Sequence Changes in a Designed Minibinder Against a HutD Family Protein

The target is a HutD family protein from Pseudomonadota, and the binder is a 66-residue minibinder.

Target sequence: MARLIPHASLLPAAWKNGAGSTTEIAVFPDGAGFDDFDWRISLATIAQSGPFSVFPGIDRSLMLVDGDSVALTLDGERRVALSAAQPLLWFPGEAAVTADVTSATTDFNVMTRRSRCRHQLERVILPARLARRSGTTLLFLADGGRAELRGGAGHFTLGRYDALLLDAADAPEWTIDAAAGTLFVADLMT

Starting design, binder sequence: MARRLSERERERLREIVRRAAEKAGIPVEEIDFEEQYAWGGQPWRDNGTLQAPVWLKDGTYVNVPV

The two are predicted to dock like this:
């Protein structure tokens, strides 16, 4: 059953160090904590430079949603800059990652427990047609003010940062009608 | 962090990365294949086009179309 997740219904949680906040968009199993989720999808604001938490056994992807750039230092050596042109870094949760920002960024974060789950990401320029790649798909309106999503009998309206969570009973193909915008698609595989 | 790849998997990864880098105008000698085997990255799609992560010897990480 498709589930609309309005951004306005979500609660941001400030980081302990004060450098940012995280808003959980969805988690599986529902209500799971950091020790027992199969997958977790969140939107983070990185407001100041600082380290990421370490998540053993987890594969992560970070995709830039808004802001100029964020520089990531992995294991104290490798430096990667995310930008609109190069927005995605995949990394193991065991990596020691430090983020450096000159202004705040908003970032889309996907975590999957390596022993149980994998993820694949897509950025889609709207309007578009979308073919899902798994029985669990999260659609996230990363840019644009409004999109109309239609698949089978399903019809949903998304505003900026709203998400739609699809399961195996939902249509495999969706039409996304919008004047302009960007959709992030996370397909989760078990 | 570093995944254990068989030699066959390493050869396949080298070929995919070499072809993607060539199309993007990145010289093969600039590719850090040891980092490629260790970190690899997950391919992703940018508006339908498959993107491959490439690690360079100068420390640069880029996603290039495949």
């Amino acid at each position: 059953m498709a589930r609309l997740i309005p951004h306005a219904s979500l609660l941001p949680a400030a980081w302990k160090n004060g450098a940012g906040s995280t808003t959980e968009i969805a988690v599986f199993p529902d209500g799971a904590g950091f020790d027992d989720f199969d997958w977790r999808i969140s939107l983070a604001t990185i407001a100041q430079s600082g380290p990421f938490s370490v998540f053993p056994g987890i594969d992560r992807s970070l995709m830039l949603v808004d802001g100029d750039s964020v520089a990531l230092t992995l294991d104290g050596e490798r430096r990667v800059a995310l930008s609109a042109a190069q927005p995605l870094l995949w990394f193991p949760g065991e990596a020691a990652v430090t983020a450096d920002v000159t202004s705040a960024t908003t970032d889309f974060n996907v975590m999957t427990r390596r022993s149980r789950c994998r993820h694949q990401l897509e950025r889609v320029i709207l309007p578009a047609r979308l073919a899902r790649r798994s029985g669990t798909t999260l659609l996230f309106l990363a840019d644009g003010g409004r999109a109309e999503l239609r698949g089978g009998a399903g019809h949903f309206t998304l505003g900026r940062y709203d998400a739609l969570l699809l399961d195996a009973a939902d249509a495999p193909e969706w039409t996304i009608d919008a004047a302009a915008g960007t959709l992030f698609v996370a397909d989760l595989m078990t | 962090m570093a995944r254990r790849l068989s030699e066959r998997e390493r050869e396949r990864l080298r070929e995919i990365v070499r072809r993607a880098a060539e199309k993007a105008g990145i010289p093969v000698e600039e590719i850090d294949f040891e980092e490629q085997y260790a970190w690899g990255g997950q391919p992703w799609r940018d508006n339908g086009t498959l993107q491959a992560p490439v690690w360079l010897k100068d420390g640069t990480y880029v996603n290039v179309p495949v």

The starting design lies against a mostly stranded face of the target. From the binder's second helix, Trp39 covers the target's Leu74, Asp75, Pro92 and Ala95, while Glu35 and nearby Asp32 form salt bridges with the target's Arg78. On the binder's first strand, Trp44 rests on Met63, Pro87 and Leu88, Arg45 shares backbone hydrogen bonds with Leu121 and Arg123, and Asp46 pairs with the charge of Arg123. On the second and third strands, Trp55 and Tyr61 cover Val80 and Leu89. Nothing here is measured in a laboratory: the structures are modelled, and each effect is called from a structure prediction model's own score for the interface. Each mutant is built on the working design, meaning the best one so far.

1. The binder is altered by W39Y, and its predicted grip on the target is thereby tightened. The edit is on the second helix, where Trp39 lies over the target's Leu74, Asp75, Pro92 and Ala95. Tyr39 keeps Leu74 and Pro92, gives up Ala95, and forms a hydrogen bond with Asp75. A plausible reason is that tyrosine stays aromatic while adding a hydroxyl that suits an acidic neighbor. The gain comes despite the loss of a backbone bond from Gly48 to Glu122 and of Trp55's contact with Leu89. Tyr39 enters the working design.

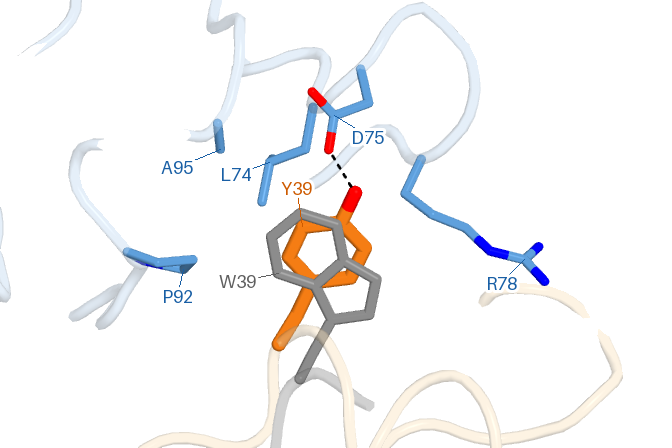
Close-up of W39Y, with the old side chain in gray, the new one in orange, and target residues Leu74, Asp75, Arg78, Pro92 and Ala95 in blue. Throughout, dashed lines are the polar contacts of just the one model drawn; the description keeps to bonds found in a majority of the models.

2. The outcome of R3Y + W55Y + N63Q for engagement of the target is a predicted improvement. In the loop at the binder's start, Arg3 forms a salt bridge with the target's Asp59 but also sits close to Arg114, a like charge. Tyr3 gives up the salt bridge and lies against Glu94 and Arg114. On the second strand, Tyr55 keeps Trp55's contact with Arg78 but not the one with Val80. On the third, Gln63 stays in light contact with Gln86 and also reaches Leu88. Removing the clash of charges at position 3 may help, but the three edits are not separated. All three are carried forward.

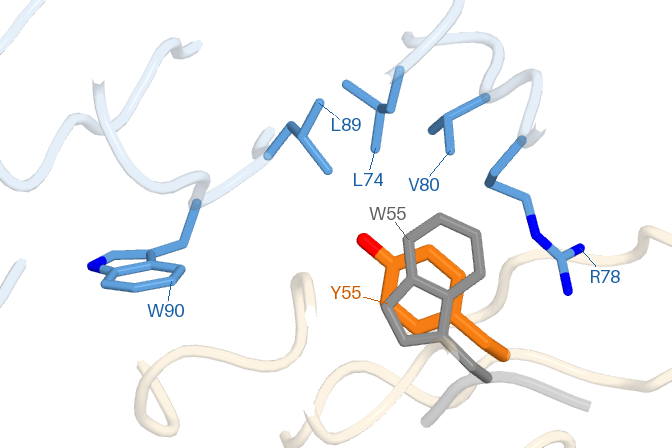
Close-up of W55Y, with target residues Leu74, Arg78, Val80, Leu89 and Trp90.

3. Status of Q42N + V54I + Y61F: predicted affinity is far below that of the working design. In the loop before the first strand, Gln42 has no steady contact, whereas Asn42 rests on the target's Trp90. Position 54 has no steady contact before or after. On the third strand, Phe61 still covers Val80 and Leu89 but loses the hydrogen bond that Tyr61's side chain makes to the backbone of Leu88. Losing that hydroxyl is a likely cost, though the bundle does not show how much of the drop it explains. The working design stands.

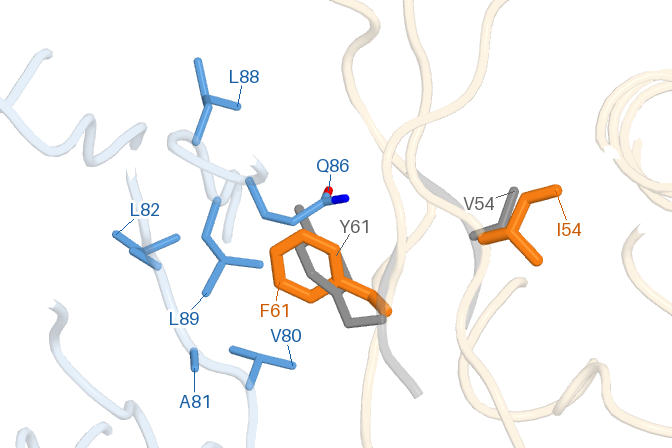
Close-up of Y61F and V54I, with target residues Val80, Ala81, Leu82, Gln86, Leu88 and Leu89.

4. In the Q42N + Y61F + V66L variant, the binder's modelled hold on the target is much weaker. Asn42 now touches Trp90 and also bonds to the backbone of His119, while Leu66, near the binder's end, is as free of steady contact as Val66. Phe61 keeps Val80 but loses Leu89 and the bond to Leu88's backbone. Elsewhere, Tyr39 loses its packing against Asp75, and Gly59 its backbone bond to Arg78. The missing tyrosine hydroxyl may again contribute, and the new contacts of Asn42 do not make up the difference. None of these edits is kept.

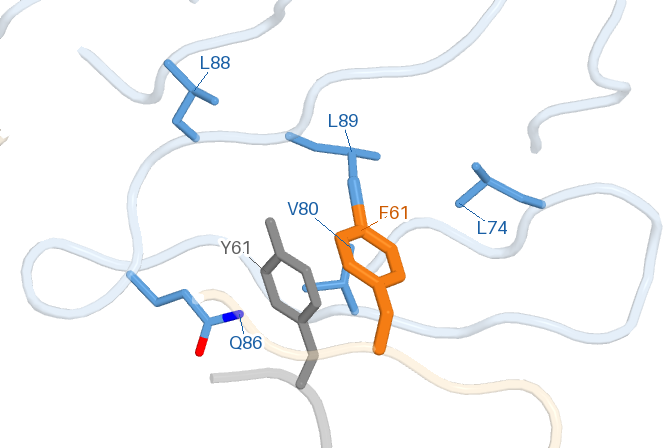
Close-up of Y61F, with target residues Leu74, Val80, Gln86, Leu88 and Leu89.

5. The binder is altered by W44I + D46Q + G59E, and its predicted grip on the target is thereby greatly loosened. In the working design, Trp44 covers Met63, Pro87 and Leu88, Asp46 forms a salt bridge with Arg123, and Gly59 makes a backbone bond to Arg78. The mutant's placement is too uncertain for its new contacts to be read. Isoleucine is smaller than tryptophan and glutamine carries no charge, so both a broad nonpolar contact and a charge pair are probably compromised. The working design is unchanged.

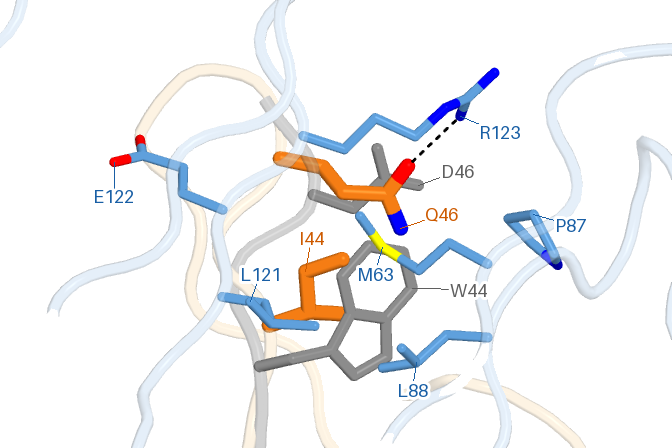
Close-up of W44I and D46Q, with target residues Met63, Pro87, Leu88, Leu121, Glu122 and Arg123.

6. The outcome of T60E for engagement of the target is, by prediction, essentially no change. Thr60, on the third strand, only brushes the target's Arg78. Glu60 makes a backbone hydrogen bond to Arg78, and neighboring Gln63 settles against Gln86. An acid near an arginine is reasonable chemistry, but no salt bridge appears in the model, which may be why the edit brings so little. Thr60 stays in the working design.

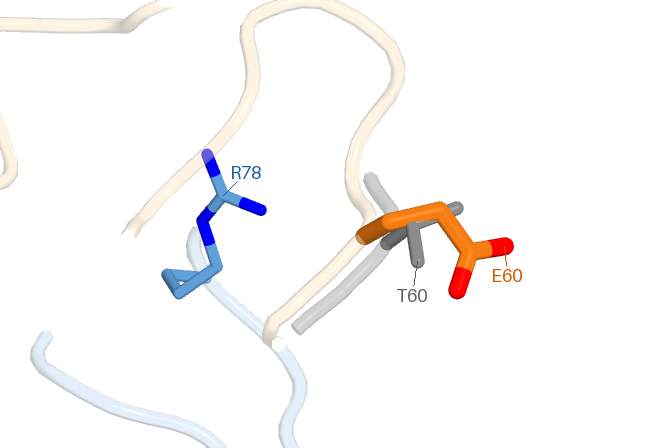
Close-up of T60E, with target residue Arg78.

7. Status of Y3R + Q42N + Y55L: predicted affinity is far below that of the working design. Arg3 still lies on the target's Arg114 but no longer on Glu94. Asn42 again touches Trp90, and Leu55 keeps contact with Arg78 without an aromatic ring. Backbone bonds from Leu56 and Gly59 to Arg78 disappear, while Ala2 gains Pro92 and Gln63 gains Gln86. Putting a positive charge back beside Arg114 is a plausible liability, but the bundle hides each edit's share. Tyr3, Gln42 and Tyr55 remain.

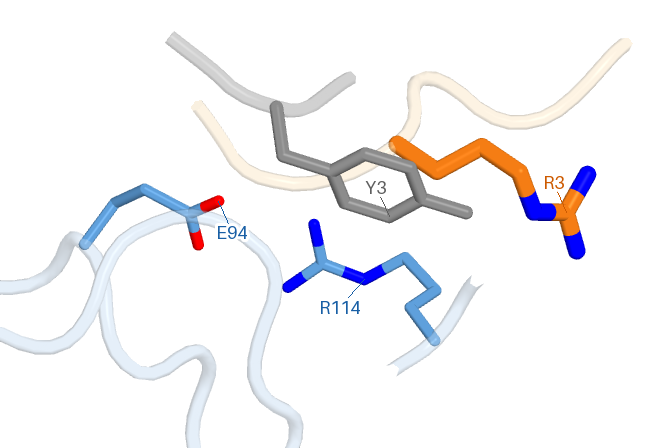
Close-up of Y3R, with target residues Glu94 and Arg114.

8. In the G41P + D46E + T60E variant, the binder's modelled hold on the target is much weaker. Glu46 keeps the salt bridge with Arg123, and T60E is close to neutral on its own. Pro41 loses the light contact that Gly41, in the loop after the second helix, has with Trp90. Tyr3, Tyr39 and Trp44 also lose their contacts with Arg114, Asp75 and Met63 respectively. Proline is far less flexible than glycine, so the loop may be disturbed, although G41P is not tested alone. The edits are dropped.

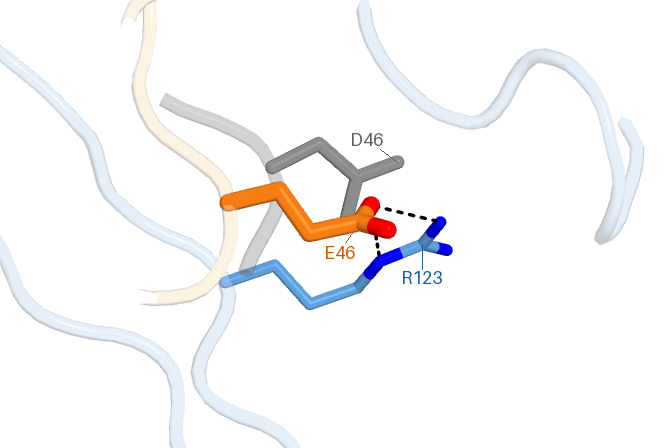
Close-up of D46E, with target residue Arg123.

9. The binder is altered by G41P + D46S + Y61F, and its predicted grip on the target is thereby greatly loosened. Ser46 replaces the salt bridge to Arg123 with a hydrogen bond. Phe61 keeps Val80 and Leu89 but loses the bond to Leu88's backbone, and Pro41 again has no steady contact. Tyr3 and Tyr39 gain Trp90, and Trp44 gains Leu121, yet the prediction still falls. The loss of a full negative charge opposite Arg123 is one likely factor among several. The working design stands.

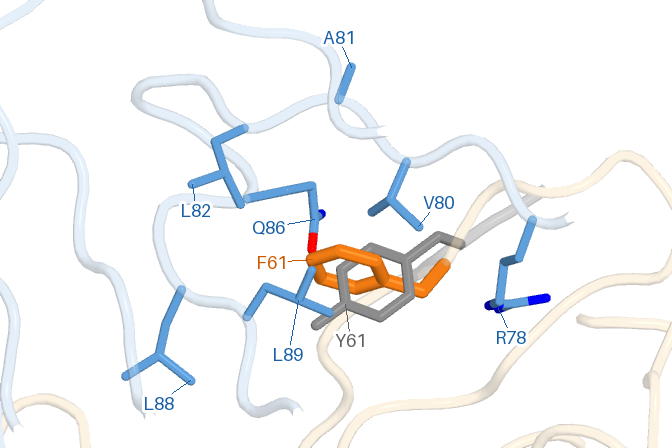
Close-up of Y61F, with target residues Arg78, Val80, Ala81, Leu82, Gln86, Leu88 and Leu89.

10. The outcome of G41V + T60E + Q63V for engagement of the target is a large predicted loss. Val41 loses Gly41's light touch on Trp90, and Glu60 makes the same backbone bond to Arg78 as it does alone. Val63 lies against Gln86 but no longer reaches Leu88. Tyr39 gains Arg78, and Gly48 gains a backbone bond to Glu122. Valine's nonpolar side chain cannot hydrogen-bond as glutamine's can, which may matter beside Gln86; the effect of G41V remains mixed in. Gly41, Thr60 and Gln63 are retained.

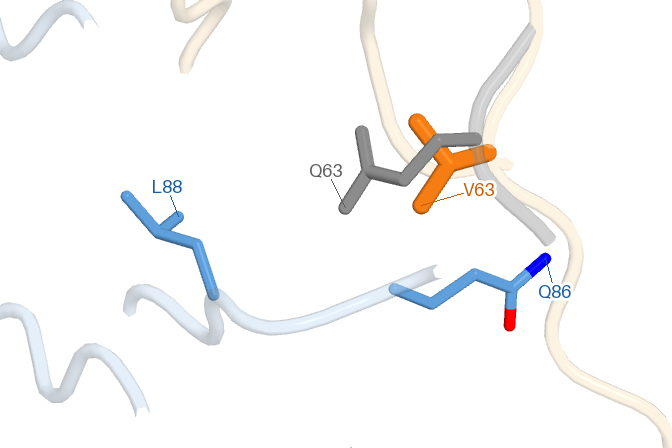
Close-up of Q63V, with target residues Gln86 and Leu88.

11. Status of Y39V + R45H + D46E: predicted affinity is diminished against the working design. The binder settles in a shifted position. Val39 touches Leu74, Val80 and Phe91 but loses Asp75 altogether. His45 keeps the backbone pairing with Leu121 and Arg123 and adds a hydrogen bond to Arg133, and Glu46 keeps its salt bridge with Arg123. Asp32 and Glu35, however, both lose Arg78. Valine has no hydroxyl to offer Asp75, a plausible part of the cost. None of the three edits is adopted.

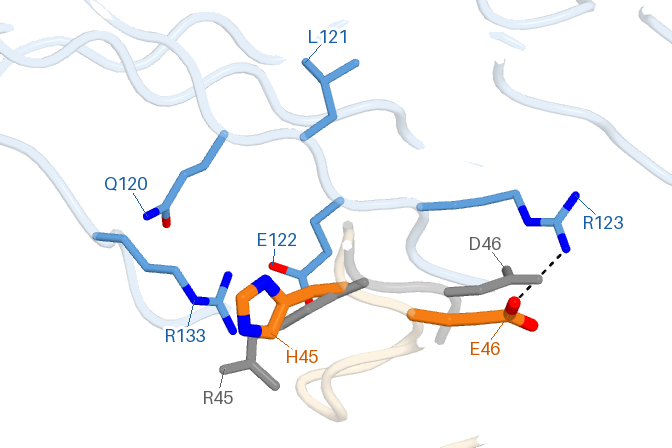
Close-up of R45H and D46E, with target residues Gln120, Leu121, Glu122, Arg123 and Arg133.

12. In the Y61F variant, the binder's modelled hold on the target is weaker. Here the edit stands alone. Phe61 keeps Val80 but loses Leu89 and the side-chain bond to Leu88's backbone; Tyr39 also loses its packing against Asp75, while Gly48 gains a backbone bond to Glu122. The simplest inference is that, in this background, the tyrosine hydroxyl is worth keeping. Tyr61 stays.

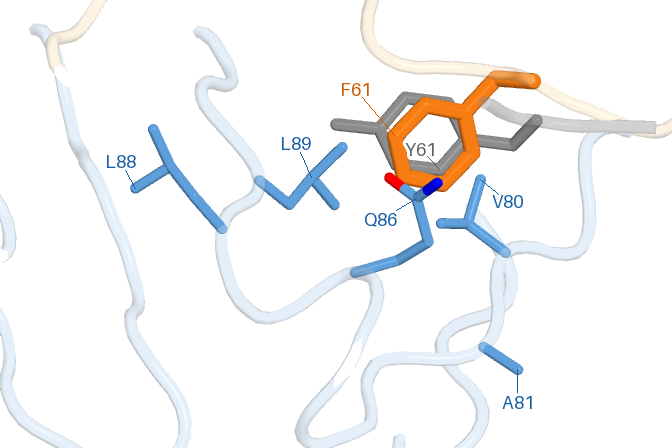
Close-up of Y61F, with target residues Val80, Ala81, Gln86, Leu88 and Leu89.

13. The binder is altered by Y39W + R45P + Y55D, and its predicted grip on the target is thereby greatly loosened. The model gives no dependable placement, so new contacts cannot be described. At stake are Tyr39's bond to Asp75, Arg45's backbone pairing with Leu121 and Arg123, and Tyr55's contact with Arg78. Proline lacks the backbone N-H that such strand pairing commonly uses, so R45P is a plausible source of damage, though not an isolated one. The working design is unchanged.

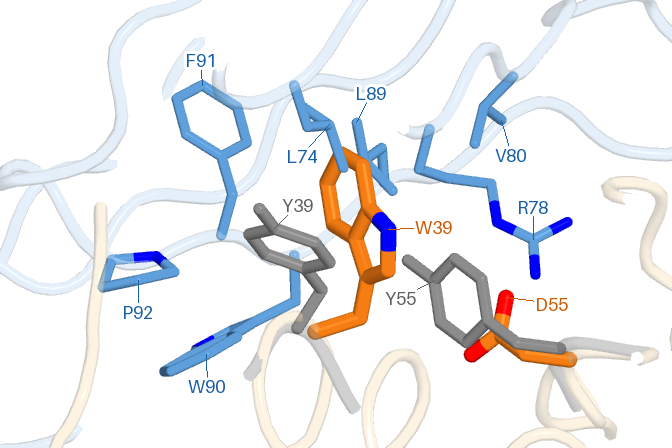
Y39W and Y55D, with the variant laid onto the earlier design's pose and target residues Leu74, Arg78, Val80, Leu89, Trp90, Phe91 and Pro92.

14. The outcome of Q63L for engagement of the target is a large predicted loss. Leu63 makes a backbone bond to Gln86, but Tyr39 loses its packing against Asp75. Leucine cannot form side-chain hydrogen bonds, which may suit this polar spot poorly. The contacts alone do not account for so large a drop. Gln63 stays.

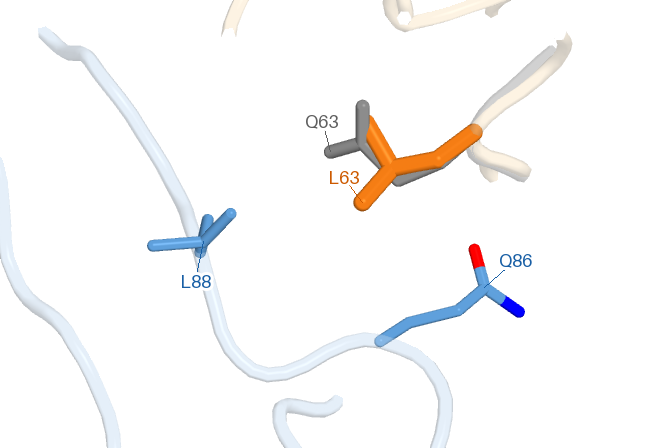
Close-up of Q63L, with target residues Gln86 and Leu88.

15. Status of E35A + T60E + Y61F: predicted affinity is improved over the working design. On the second helix, Glu35 forms a salt bridge with Arg78 but also sits near Glu77, a like charge. Ala35 gives up both and only grazes Arg78. Phe61 covers Val80, Gln86 and Leu89 and gains a backbone bond to Gln86, though the tyrosine's bond to Leu88 is gone. Gln63 also lies on Gln86. Since T60E alone is neutral and Y61F alone is unfavorable, relief of the repulsion at Glu77 may contribute, but E35A is never tested alone. All three edits are carried forward.

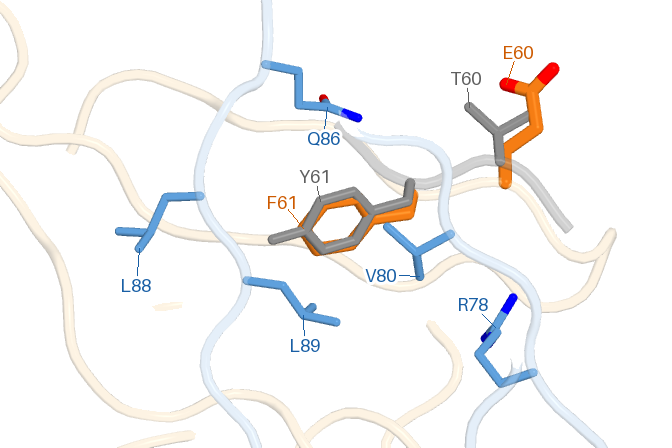
Close-up of Y61F and T60E, with target residues Arg78, Val80, Gln86, Leu88 and Leu89.

16. In the A38K variant, the binder's modelled hold on the target is about unchanged. Ala38, on the second helix, lightly meets Trp90 and Pro92. Lys38 instead forms a salt bridge with Glu77, and Tyr39 gains a hydrogen bond to the same residue. The opposite charges match well, yet the contacts do not explain why no benefit follows. Ala38 is kept.

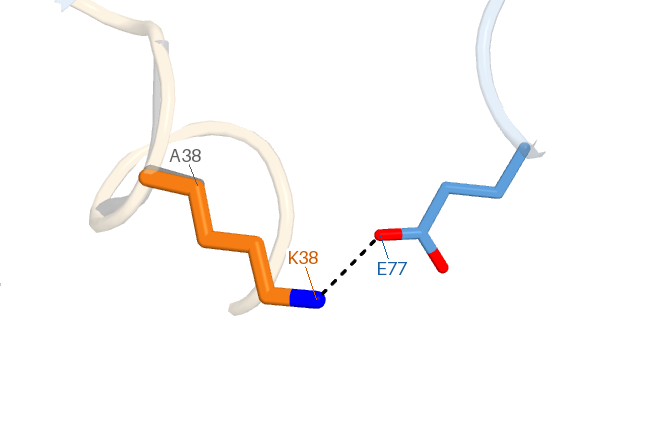
Close-up of A38K, with target residue Glu77.

The best design overall is therefore the one reached with E35A + T60E + Y61F, which also carries R3Y, W39Y, W55Y and N63Q. It is predicted to be far better than the starting design, and its modelled interface is confident.

Final design, binder sequence: MAYRLSERERERLREIVRRAAEKAGIPVEEIDFEAQYAYGGQPWRDNGTLQAPVYLKDGEFVQVPV

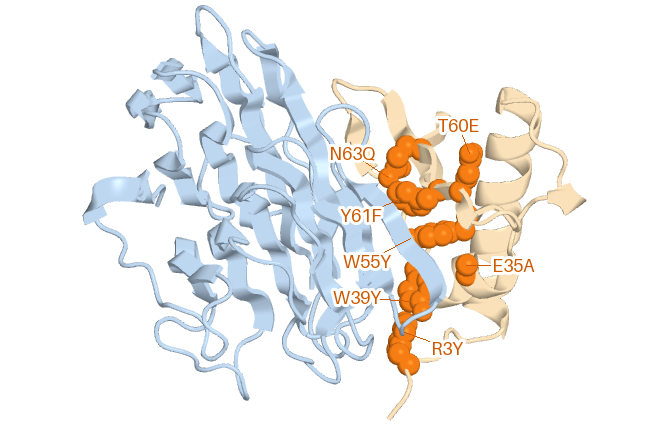
The whole final complex, with the target in pale blue, the binder in pale orange, and the side chains that differ from the starting design as orange spheres.

What this target wants from a binder, as far as the predictions go, is aromatic cover over its nonpolar patches, polar groups at their edges, and negative charge opposite selected arginines. At position 39, tyrosine is favored: it reaches Leu74 and bonds to Asp75, whereas valine and a return to tryptophan appear only in losing bundles. Trp44 covers Met63, Pro87 and Leu88, and its one replacement, by isoleucine, falls in a poor bundle. Arg45 and Asn47 hold the target's edge strand through their backbones, so proline at 45 looks risky. Position 46 favors an acid facing Arg123; glutamate preserves the salt bridge, but its worth is never isolated.

Position 63 favors glutamine, which in the final model bonds to the backbone of Leu88; leucine is harmful alone, and valine appears in a losing bundle. Position 61 needs an aromatic ring over Val80. Tyrosine is better than phenylalanine when that edit is made alone, yet phenylalanine belongs to the best design, so the preference depends on its surroundings. Tyrosines at 3 and 55 are carried by the best design, but their separate contributions are unknown.

The predictions also advise against adding positive charge near Arg114, or negative charge near Glu77 without weighing what it gains at Arg78. Replacing Gly41 with proline or valine accompanies large losses each time, always alongside other edits. Finally, a new contact is not a gain in itself: Asn42 and Lys38 both acquire partners without any predicted benefit.